Student: The target is a DUF882 domain-containing protein from Pseudomonadota, possibly just one domain of it: MSPYAPPAEKLAPPPDDGSPRTLTFFNVNTQETITSTYRRGGQYVPTELQKLSTFLVDHKSGDVIAIDPELFDILYHLQRKLGASSFEVLSAYRSPQTNAVLARMSRGVARNSLHMQGQAIDIKVPGFTPFQVRQAARELQLGGVGYYPRTGFVHVDTGPVRYW

The starting nanobody is: EVQLQASGGGLVQAGGSLRLSCAASRSISSFVIMGWYRQAPGKQRELVASIFGPSGKEYPDSVKGRFAISRDNAENTVYLQMNSLKPEDTAVYYCNTLSLTGESFWGQGTQVTVSS

Structure prediction before any mutation:
């Protein structure tokens, strides 16, 4: 068997037991904090998703997108796996214009980034190293995980399971 | 101001399929939720499908496995695929959205009639 197997298949997320799902974010670009219970009773809370989507604005363009709520579910499971209480957000939604500029300035920014679809987020987790965050995110097998040790953050997305 | 145009209703025999469309007058990437509701005569309006952002989907048990919601950002349209239709599915179907600014908009209804 080849030692270079393709990325693992997505796992089914843990069952929703109806418990409230609360996330706290600090946005390093806006210096603002939000705490949101975005899911309760097995259902998403639309007004909380609206608040989270607005909070995760592309600060360079002022543009917002409806964030994929599956991204919040991944972060919820990551939070529980780590025993963490909050996230620092370095980047979430990127408008096509913002992403194009970043792609010219950095080889690590893809032209068709899931950030442009509201499906990716770049984070730090207070109290945990980027390596710890990466390992926990990879063990979930719920999406893509990117490791950026030099800048000290982890990328998480709702796309296919793949690591870099 | 957002305008929603629901279409695709009609008469169909039990066991048949229909696909409803809800076309939006502006980008659907700006909508937190888009949903399909239905109202039969003498009954309360009820939710039958929701889509949250790019991929989140929710259905009540009465239609789960038979109905599928999807979206096409390029066409600014949300679809409701209805399979294995039953006479109980006869209703006027409406689409609805909540925008990123917190405003809620409703489309005009489209009639679905399922005969035995």
């Amino acid at each position: 068997m080849s030692p270079y197997a393709p990325p693992a298949e997505k796992l089914a997320p843990p069952p929703d037991d109806g418990s409230p799902r609360t996330l706290t974010f600090f946005n390093v670009n806006t210096q603002e904090t939000i705490t949101s219970t975005y899911r309760r009773g097995g259902q998403y809370v639309p007004t909380e998703l609206q608040k989270l989507s607005t909070f995760l604005v592309d600060h360079k363009s002022g543009d917002v997108i409806a964030i994929d709520p599956e991204l919040f579910d991944i972060l919820y499971h990551l939070q529980r796996k780590l025993g963490a209480s909050s996230f620092e957000v370095l980047s979430a939604y990127r408008s096509p214009q913002t992403n194009a500029v970043l792609a010219r300035m950095s080889r690590g920014v893809a032209r068709n980034s899931l950030h442009m679809q509201g499906q990716a987020i770049d984070i730090k987790v207070p109290g945990f190293t980027p390596f710890q965050v990466r390992q926990a995110a990879r063990e979930l097998q719920l999406g893509g995980v990117g490791y950026y040790p030099r800048t000290g953050f982890v990328h998480v997305d709702t796309g296919p399971v793949r690591y870099w | 101001e957002v305008q929603l145009q629901a279409s695709g209703g009609g008469l169909v025999q039990a066991g048949g399929s229909l696909r409803l469309s809800c076309a939006a007058s502006r980008s659907i990437s700006s909508f937190v939720i888009m949903g399909w509701y239905r109202q039969a005569p003498g009954k309360q309006r009820e939710l039958v499908a929701s889509i949250f952002g790019p991929s989140g989907k929710e259905y009540p048990d009465s239609v789960k496995g038979r109905f599928a919601i999807s979206r096409d950002n390029a066409e600014n349209t949300v679809y409701l695929q209805m399979n294995s239709l039953k006479p109980e599915d006869t209703a006027v179907y409406y689409c609805n959205t909540l925008s990123l600014t917190g405003e809620s908009f409703w489309g005009q209804g489209t009639q679905v009639t399922v005969s035995s």

All structures and binding effects here are computed rather than measured.

In what direction, if any, would leucine in place of the binder's Ser29, numbering straight along the chain, move predicted binding? This CDR1 serine rests on the target's Ile65 and shares a backbone hydrogen bond with its Ala66.

Tutor: Neither way; the prediction stays about level. Leucine keeps the same contacts, and a bond between backbones probably gains little from a larger side chain. We keep the starting sequence as the working design.

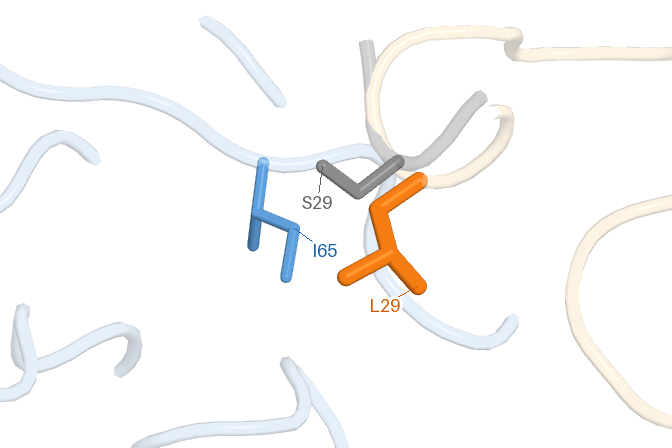
Leucine in place of Ser29 beside the target's Ile65, with the old side chain gray, the new one orange and target residues blue. These views use one predicted model apiece and draw its polar contacts as dashes; only those that persist from model to model count as bonds in the text.

Student: What does serine in place of the binder's Gly102 do? This CDR3 glycine only grazes the target's Gln50.

Tutor: It weakens predicted binding sharply, and the complex has no reliable pose. So faint a contact doesn't explain that. The loop may need a backbone shape that glycine adopts more easily, so Gly102 stays.

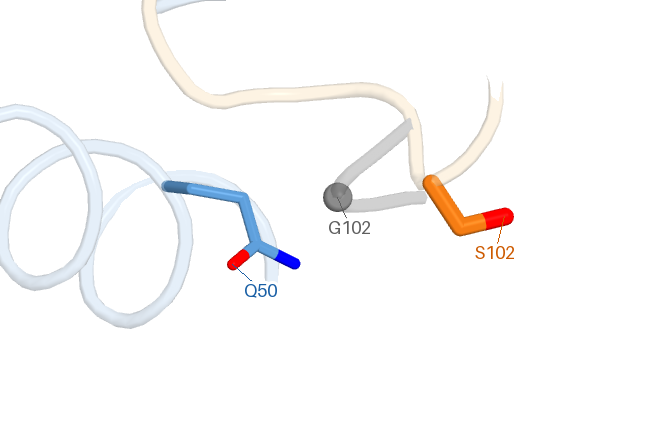
Serine in place of Gly102 near the target's Gln50, with the variant laid onto the earlier design's pose.

Student: Quick check on tyrosine in place of the binder's Ile33, which lies against the target's Pro46 from CDR1: gain, loss or wash?

Tutor: A large predicted gain, and Tyr33 enters the working design. It still meets Pro46. Elsewhere, the binder's Glu58 forms a salt bridge with the target's Arg39, while its Leu98 reaches Thr47 and its Leu100 reaches Ala66. The binder's Pro54 leaves the target's Gln119. Tyrosine may let the surrounding surface settle better than isoleucine does.

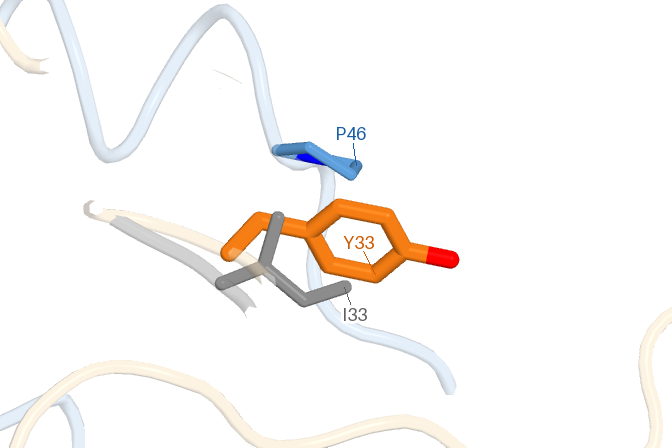
Tyrosine in place of Ile33 beside the target's Pro46.

Student: The binder's Leu98, in CDR3, now touches the target's Pro46 and Thr47. Which way would tryptophan in its place move binding?

Tutor: Steeply downward in the prediction, with no dependable pose. The double ring is probably too bulky for this spot at the start of a target helix. Leucine stays.

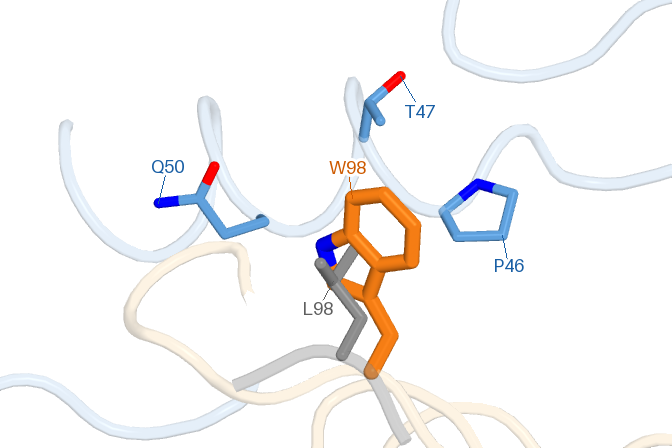
Tryptophan in place of Leu98, with the target's Pro46, Thr47 and Gln50.

Student: What does isoleucine in place of the binder's Leu100 do? This CDR3 leucine lies along the target's Val64, Ile65 and Ala66, and its backbone hydrogen-bonds to the target's Gln50.

Tutor: It strengthens predicted binding, and we carry it forward. Isoleucine keeps the hydrogen bond and Val64 but loses Ile65 and Ala66, so the contacts don't explain the gain. Perhaps branching near the backbone steadies the loop while keeping a sizeable nonpolar group against the target.

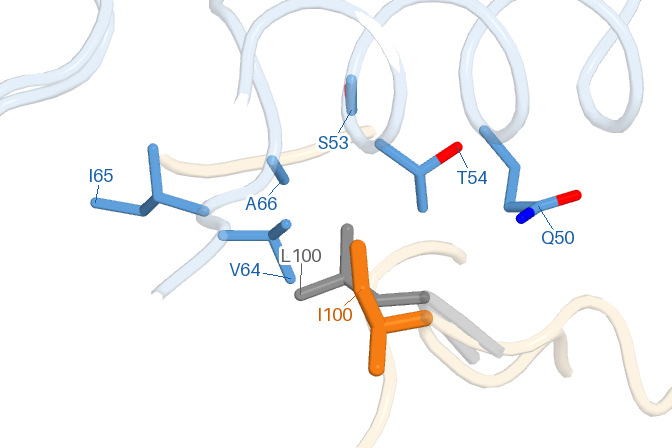
Isoleucine in place of Leu100, with the target's Gln50, Ser53, Thr54, Val64, Ile65 and Ala66.

Student: Gain, loss or wash for phenylalanine in place of the binder's Leu98? At this point the leucine touches the target's Pro46, Thr47 and Gln50.

Tutor: A large predicted loss, so leucine remains. The ring keeps Thr47 and Gln50 but comes away from Pro46, while the binder's Pro54 regains the target's Gln119. Taken with tryptophan, this suggests that the site fits a compact aliphatic chain better than a rigid ring.

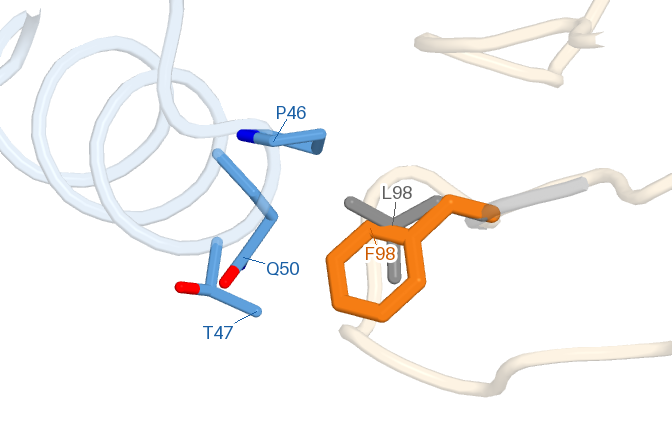
Phenylalanine in place of Leu98, with the target's Pro46, Thr47 and Gln50.

Student: In CDR2, the binder's Gly56 just brushes the target's Pro69. Would alanine in its place move binding either way?

Tutor: The prediction stays put. The new methyl group settles on Pro69, while the binder's Ser55 loses its hydrogen bond to the target's Asp68. The two effects may cancel, and the working design is unchanged.

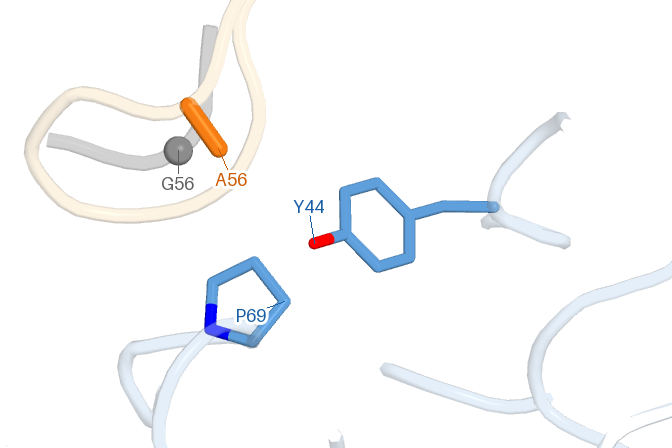
Alanine in place of Gly56, with the target's Tyr44 and Pro69.

Student: What do tyrosine in place of the binder's Phe52 and proline in place of its Ser99 do together? Phe52, in CDR2, contacts the target's Leu49, Gln50, Ala66 and Pro69. Ser99, in CDR3, hardly reaches Gln50.

Tutor: They weaken predicted binding greatly, and neither is kept. Tyr52 holds Pro69 and meets the target's Tyr44 but gives up the rest. Pro99 has no lasting contact, and the binder's Glu58 stops packing against Tyr44. A hydroxyl may sit poorly in this largely nonpolar patch, or proline may distort CDR3; this trial can't separate them.

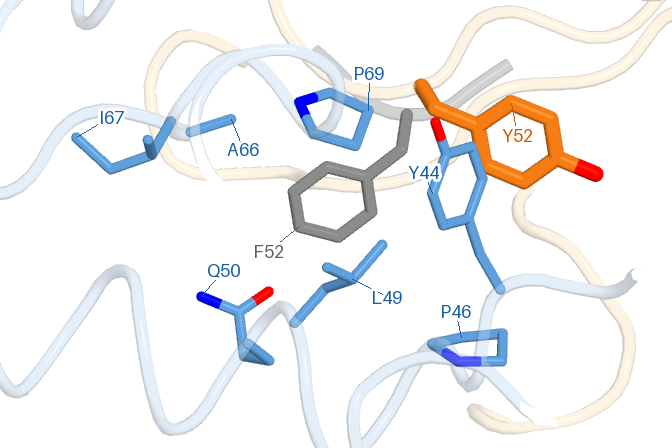
Tyrosine in place of Phe52, with the target's Tyr44, Pro46, Leu49, Gln50, Ala66, Ile67 and Pro69.

Student: The binder's Ile100 touches the target's Val64 and bonds to its Gln50 through the backbone. Is aspartate in its place a gain, a loss or a wash?

Tutor: A heavy predicted loss, with no trustworthy pose. Pressing a charge against valine would likely mean shedding water with nothing to compensate. Isoleucine stays.

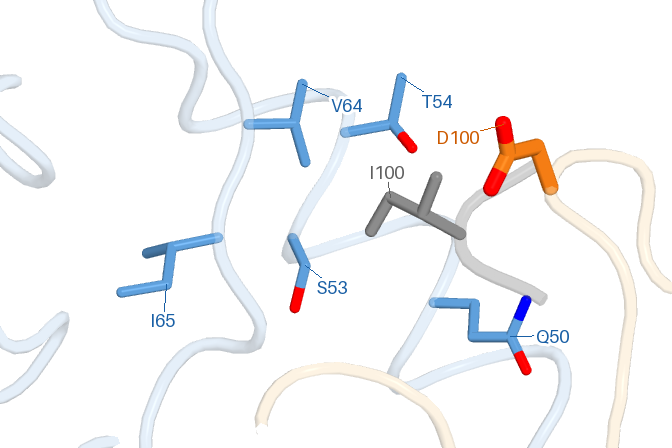
Aspartate in place of Ile100, with the target's Gln50, Ser53, Thr54, Val64 and Ile65.

Student: Where would glutamine in place of the binder's Tyr33, which rests on the target's Pro46, move binding?

Tutor: Nowhere much, by the prediction. Glutamine also meets Pro46, though the binder's Glu58 loses its salt bridge to the target's Arg39 and its packing against Tyr44. Apparently neither an aromatic ring here nor that bridge is essential. The working design keeps tyrosine.

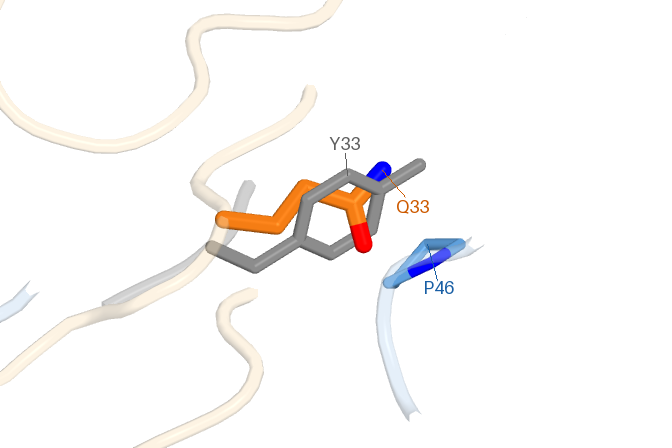
Glutamine in place of Tyr33 beside the target's Pro46.

Student: What does threonine in place of the binder's Ile100 do, given isoleucine's contacts with the target's Val64 and Gln50?

Tutor: It weakens predicted binding, though less than aspartate does, so we leave it out. Threonine keeps those contacts and adds a backbone hydrogen bond to the target's Thr54, while the binder's Glu58 eases off Tyr44. Since threonine branches like isoleucine, branching alone seems insufficient; nonpolar bulk probably matters too.

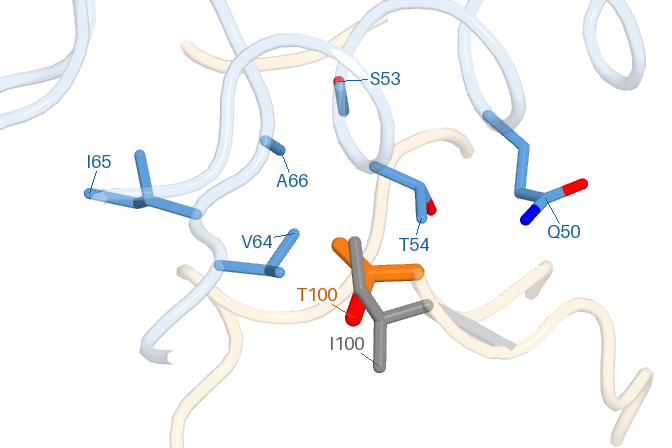
Threonine in place of Ile100, with the target's Gln50, Ser53, Thr54, Val64, Ile65 and Ala66.

Student: Quick check on tryptophan in place of the binder's Phe52, which sits among the target's Leu49, Gln50, Ala66 and Pro69: gain, loss or wash?

Tutor: A large predicted loss, and no convincing pose emerges. The space between these residues probably takes a single ring but not a fused pair. Phenylalanine stays.

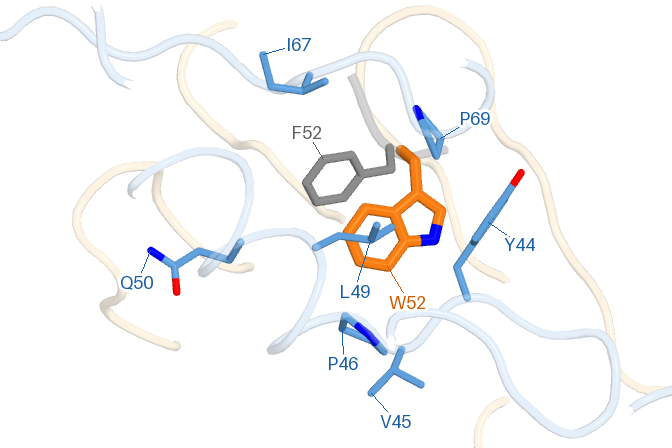
Tryptophan in place of Phe52, with the target's Tyr44, Val45, Pro46, Leu49, Gln50, Ile67 and Pro69.

Student: In what direction would asparagine in place of the binder's Tyr33, the neighbor of the target's Pro46, move binding?

Tutor: None to speak of in the prediction, so tyrosine remains. Asparagine touches Pro46, as the binder's Val32 now does, and its Ile100 reaches Ala66. The binder's Ser55 loses its bond to Asp68, and its Glu58 loses the Arg39 bridge and Tyr44 packing. Tyrosine, glutamine and asparagine all have a polar group and lack isoleucine's early branch, and either feature might explain their advantage.

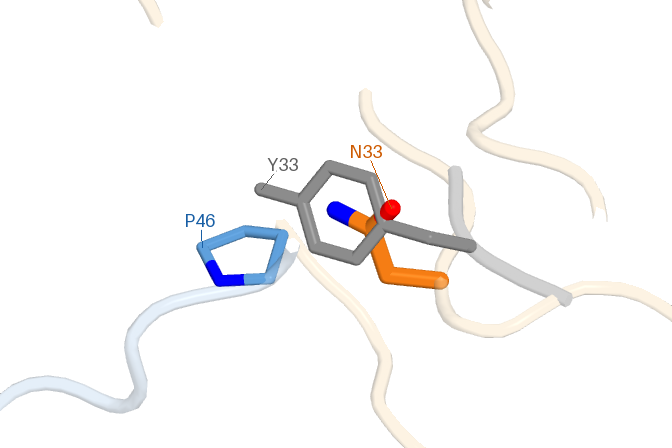
Asparagine in place of Tyr33 beside the target's Pro46.

Student: What do histidine in place of the binder's Tyr33 and alanine in place of its Gly56 do together? The tyrosine lies on the target's Pro46, and the glycine skims its Pro69.

Tutor: They strengthen predicted binding, and both join the working design. His33 keeps Pro46, Ala56 rests on Pro69, and the binder's Ser55 again loses its bond to the target's Asp68. Alanine alone makes no clear difference, which hints at a role for histidine's smaller polar ring. But there is no trial of histidine alone, so the gain may need both substitutions.

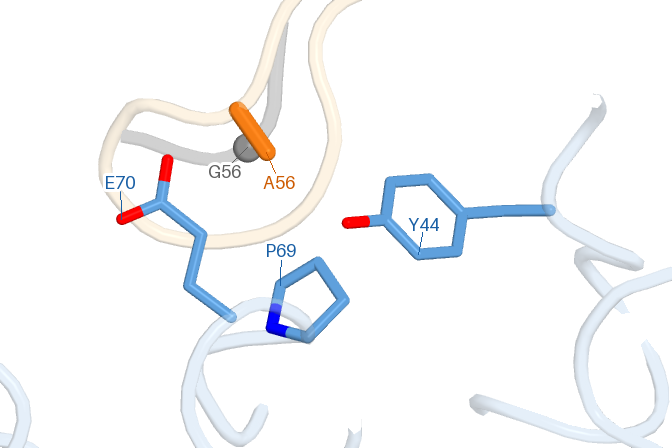
Alanine in place of Gly56, with the target's Tyr44, Pro69 and Glu70.

Student: Gain, loss or wash for leucine in place of the binder's Phe52 with tryptophan in place of its Leu98? Phe52 now touches the target's Tyr44, Pro46, Leu49 and Pro69, and Leu98 touches Pro46 and Thr47.

Tutor: A large predicted loss, and neither is kept. Leu52 loses Pro69, and Trp98 loses Thr47. The binder's Ser29 and Ser30 pick up contacts with the target's Ala66, Gln50 and Val64, but its His33 leaves Pro46, and its Glu58 leaves Arg39 and Gln43. Shrinking one side chain evidently fails to make up for enlarging the other. Trp98 alone already fares very badly in an earlier design, so Leu52's share is unclear.

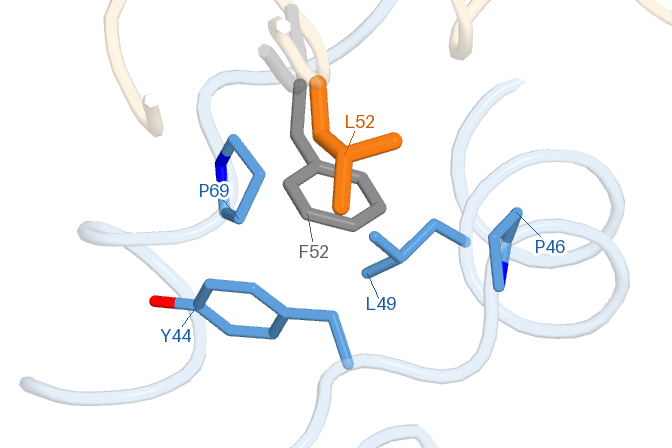
Leucine in place of Phe52, with the target's Tyr44, Pro46, Leu49 and Pro69.

Student: Which design comes out best overall?

Tutor: The one with His33, Ala56 and Ile100. It is predicted to bind far better than the start, with a confidently modelled interface. Its sequence is: EVQLQASGGGLVQAGGSLRLSCAASRSISSFVHMGWYRQAPGKQRELVASIFGPSAKEYPDSVKGRFAISRDNAENTVYLQMNSLKPEDTAVYYCNTLSITGESFWGQGTQVTVSS

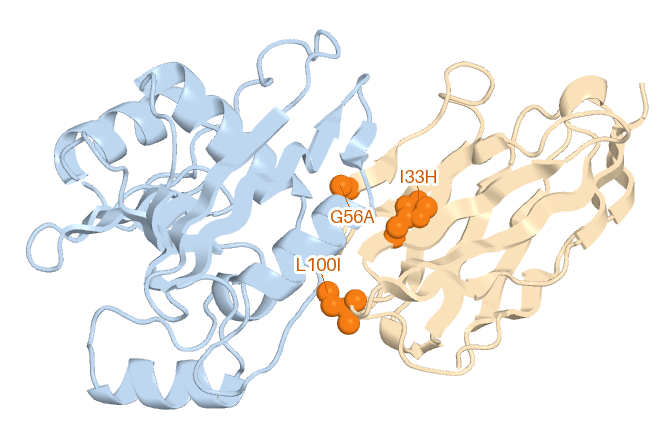
The whole final complex, with the target pale blue, the binder pale orange and the side chains that differ from the start as orange spheres.

Student: So what does this target want from a binder?

Tutor: The predictions favor closely fitted nonpolar side chains at three binder positions: Phe52 against the target's Tyr44, Pro46, Leu49 and Pro69; Leu98 against Pro46 and Thr47; and Ile100 against Thr54, Val64 and Ile65, with its backbone bonded to Gln50.

At binder position 33, beside the target's Pro46, they favor side chains with a polar group over isoleucine, and histidine paired with Ala56 does best. Around this core, the binder's Val32 meets Leu49 and Gln50, its Pro54 meets Asp68, and its Glu58 bonds to Arg39 and the Tyr44 backbone, although the salt bridge appears dispensable. Binder position 29 accepts serine or leucine.

The predictions argue against aromatic rings at binder position 98, tryptophan at 52, aspartate or threonine at 100, serine at 102, and Tyr52 combined with Pro99. Here they favor a good fit over added bulk or an extra hydrogen bond.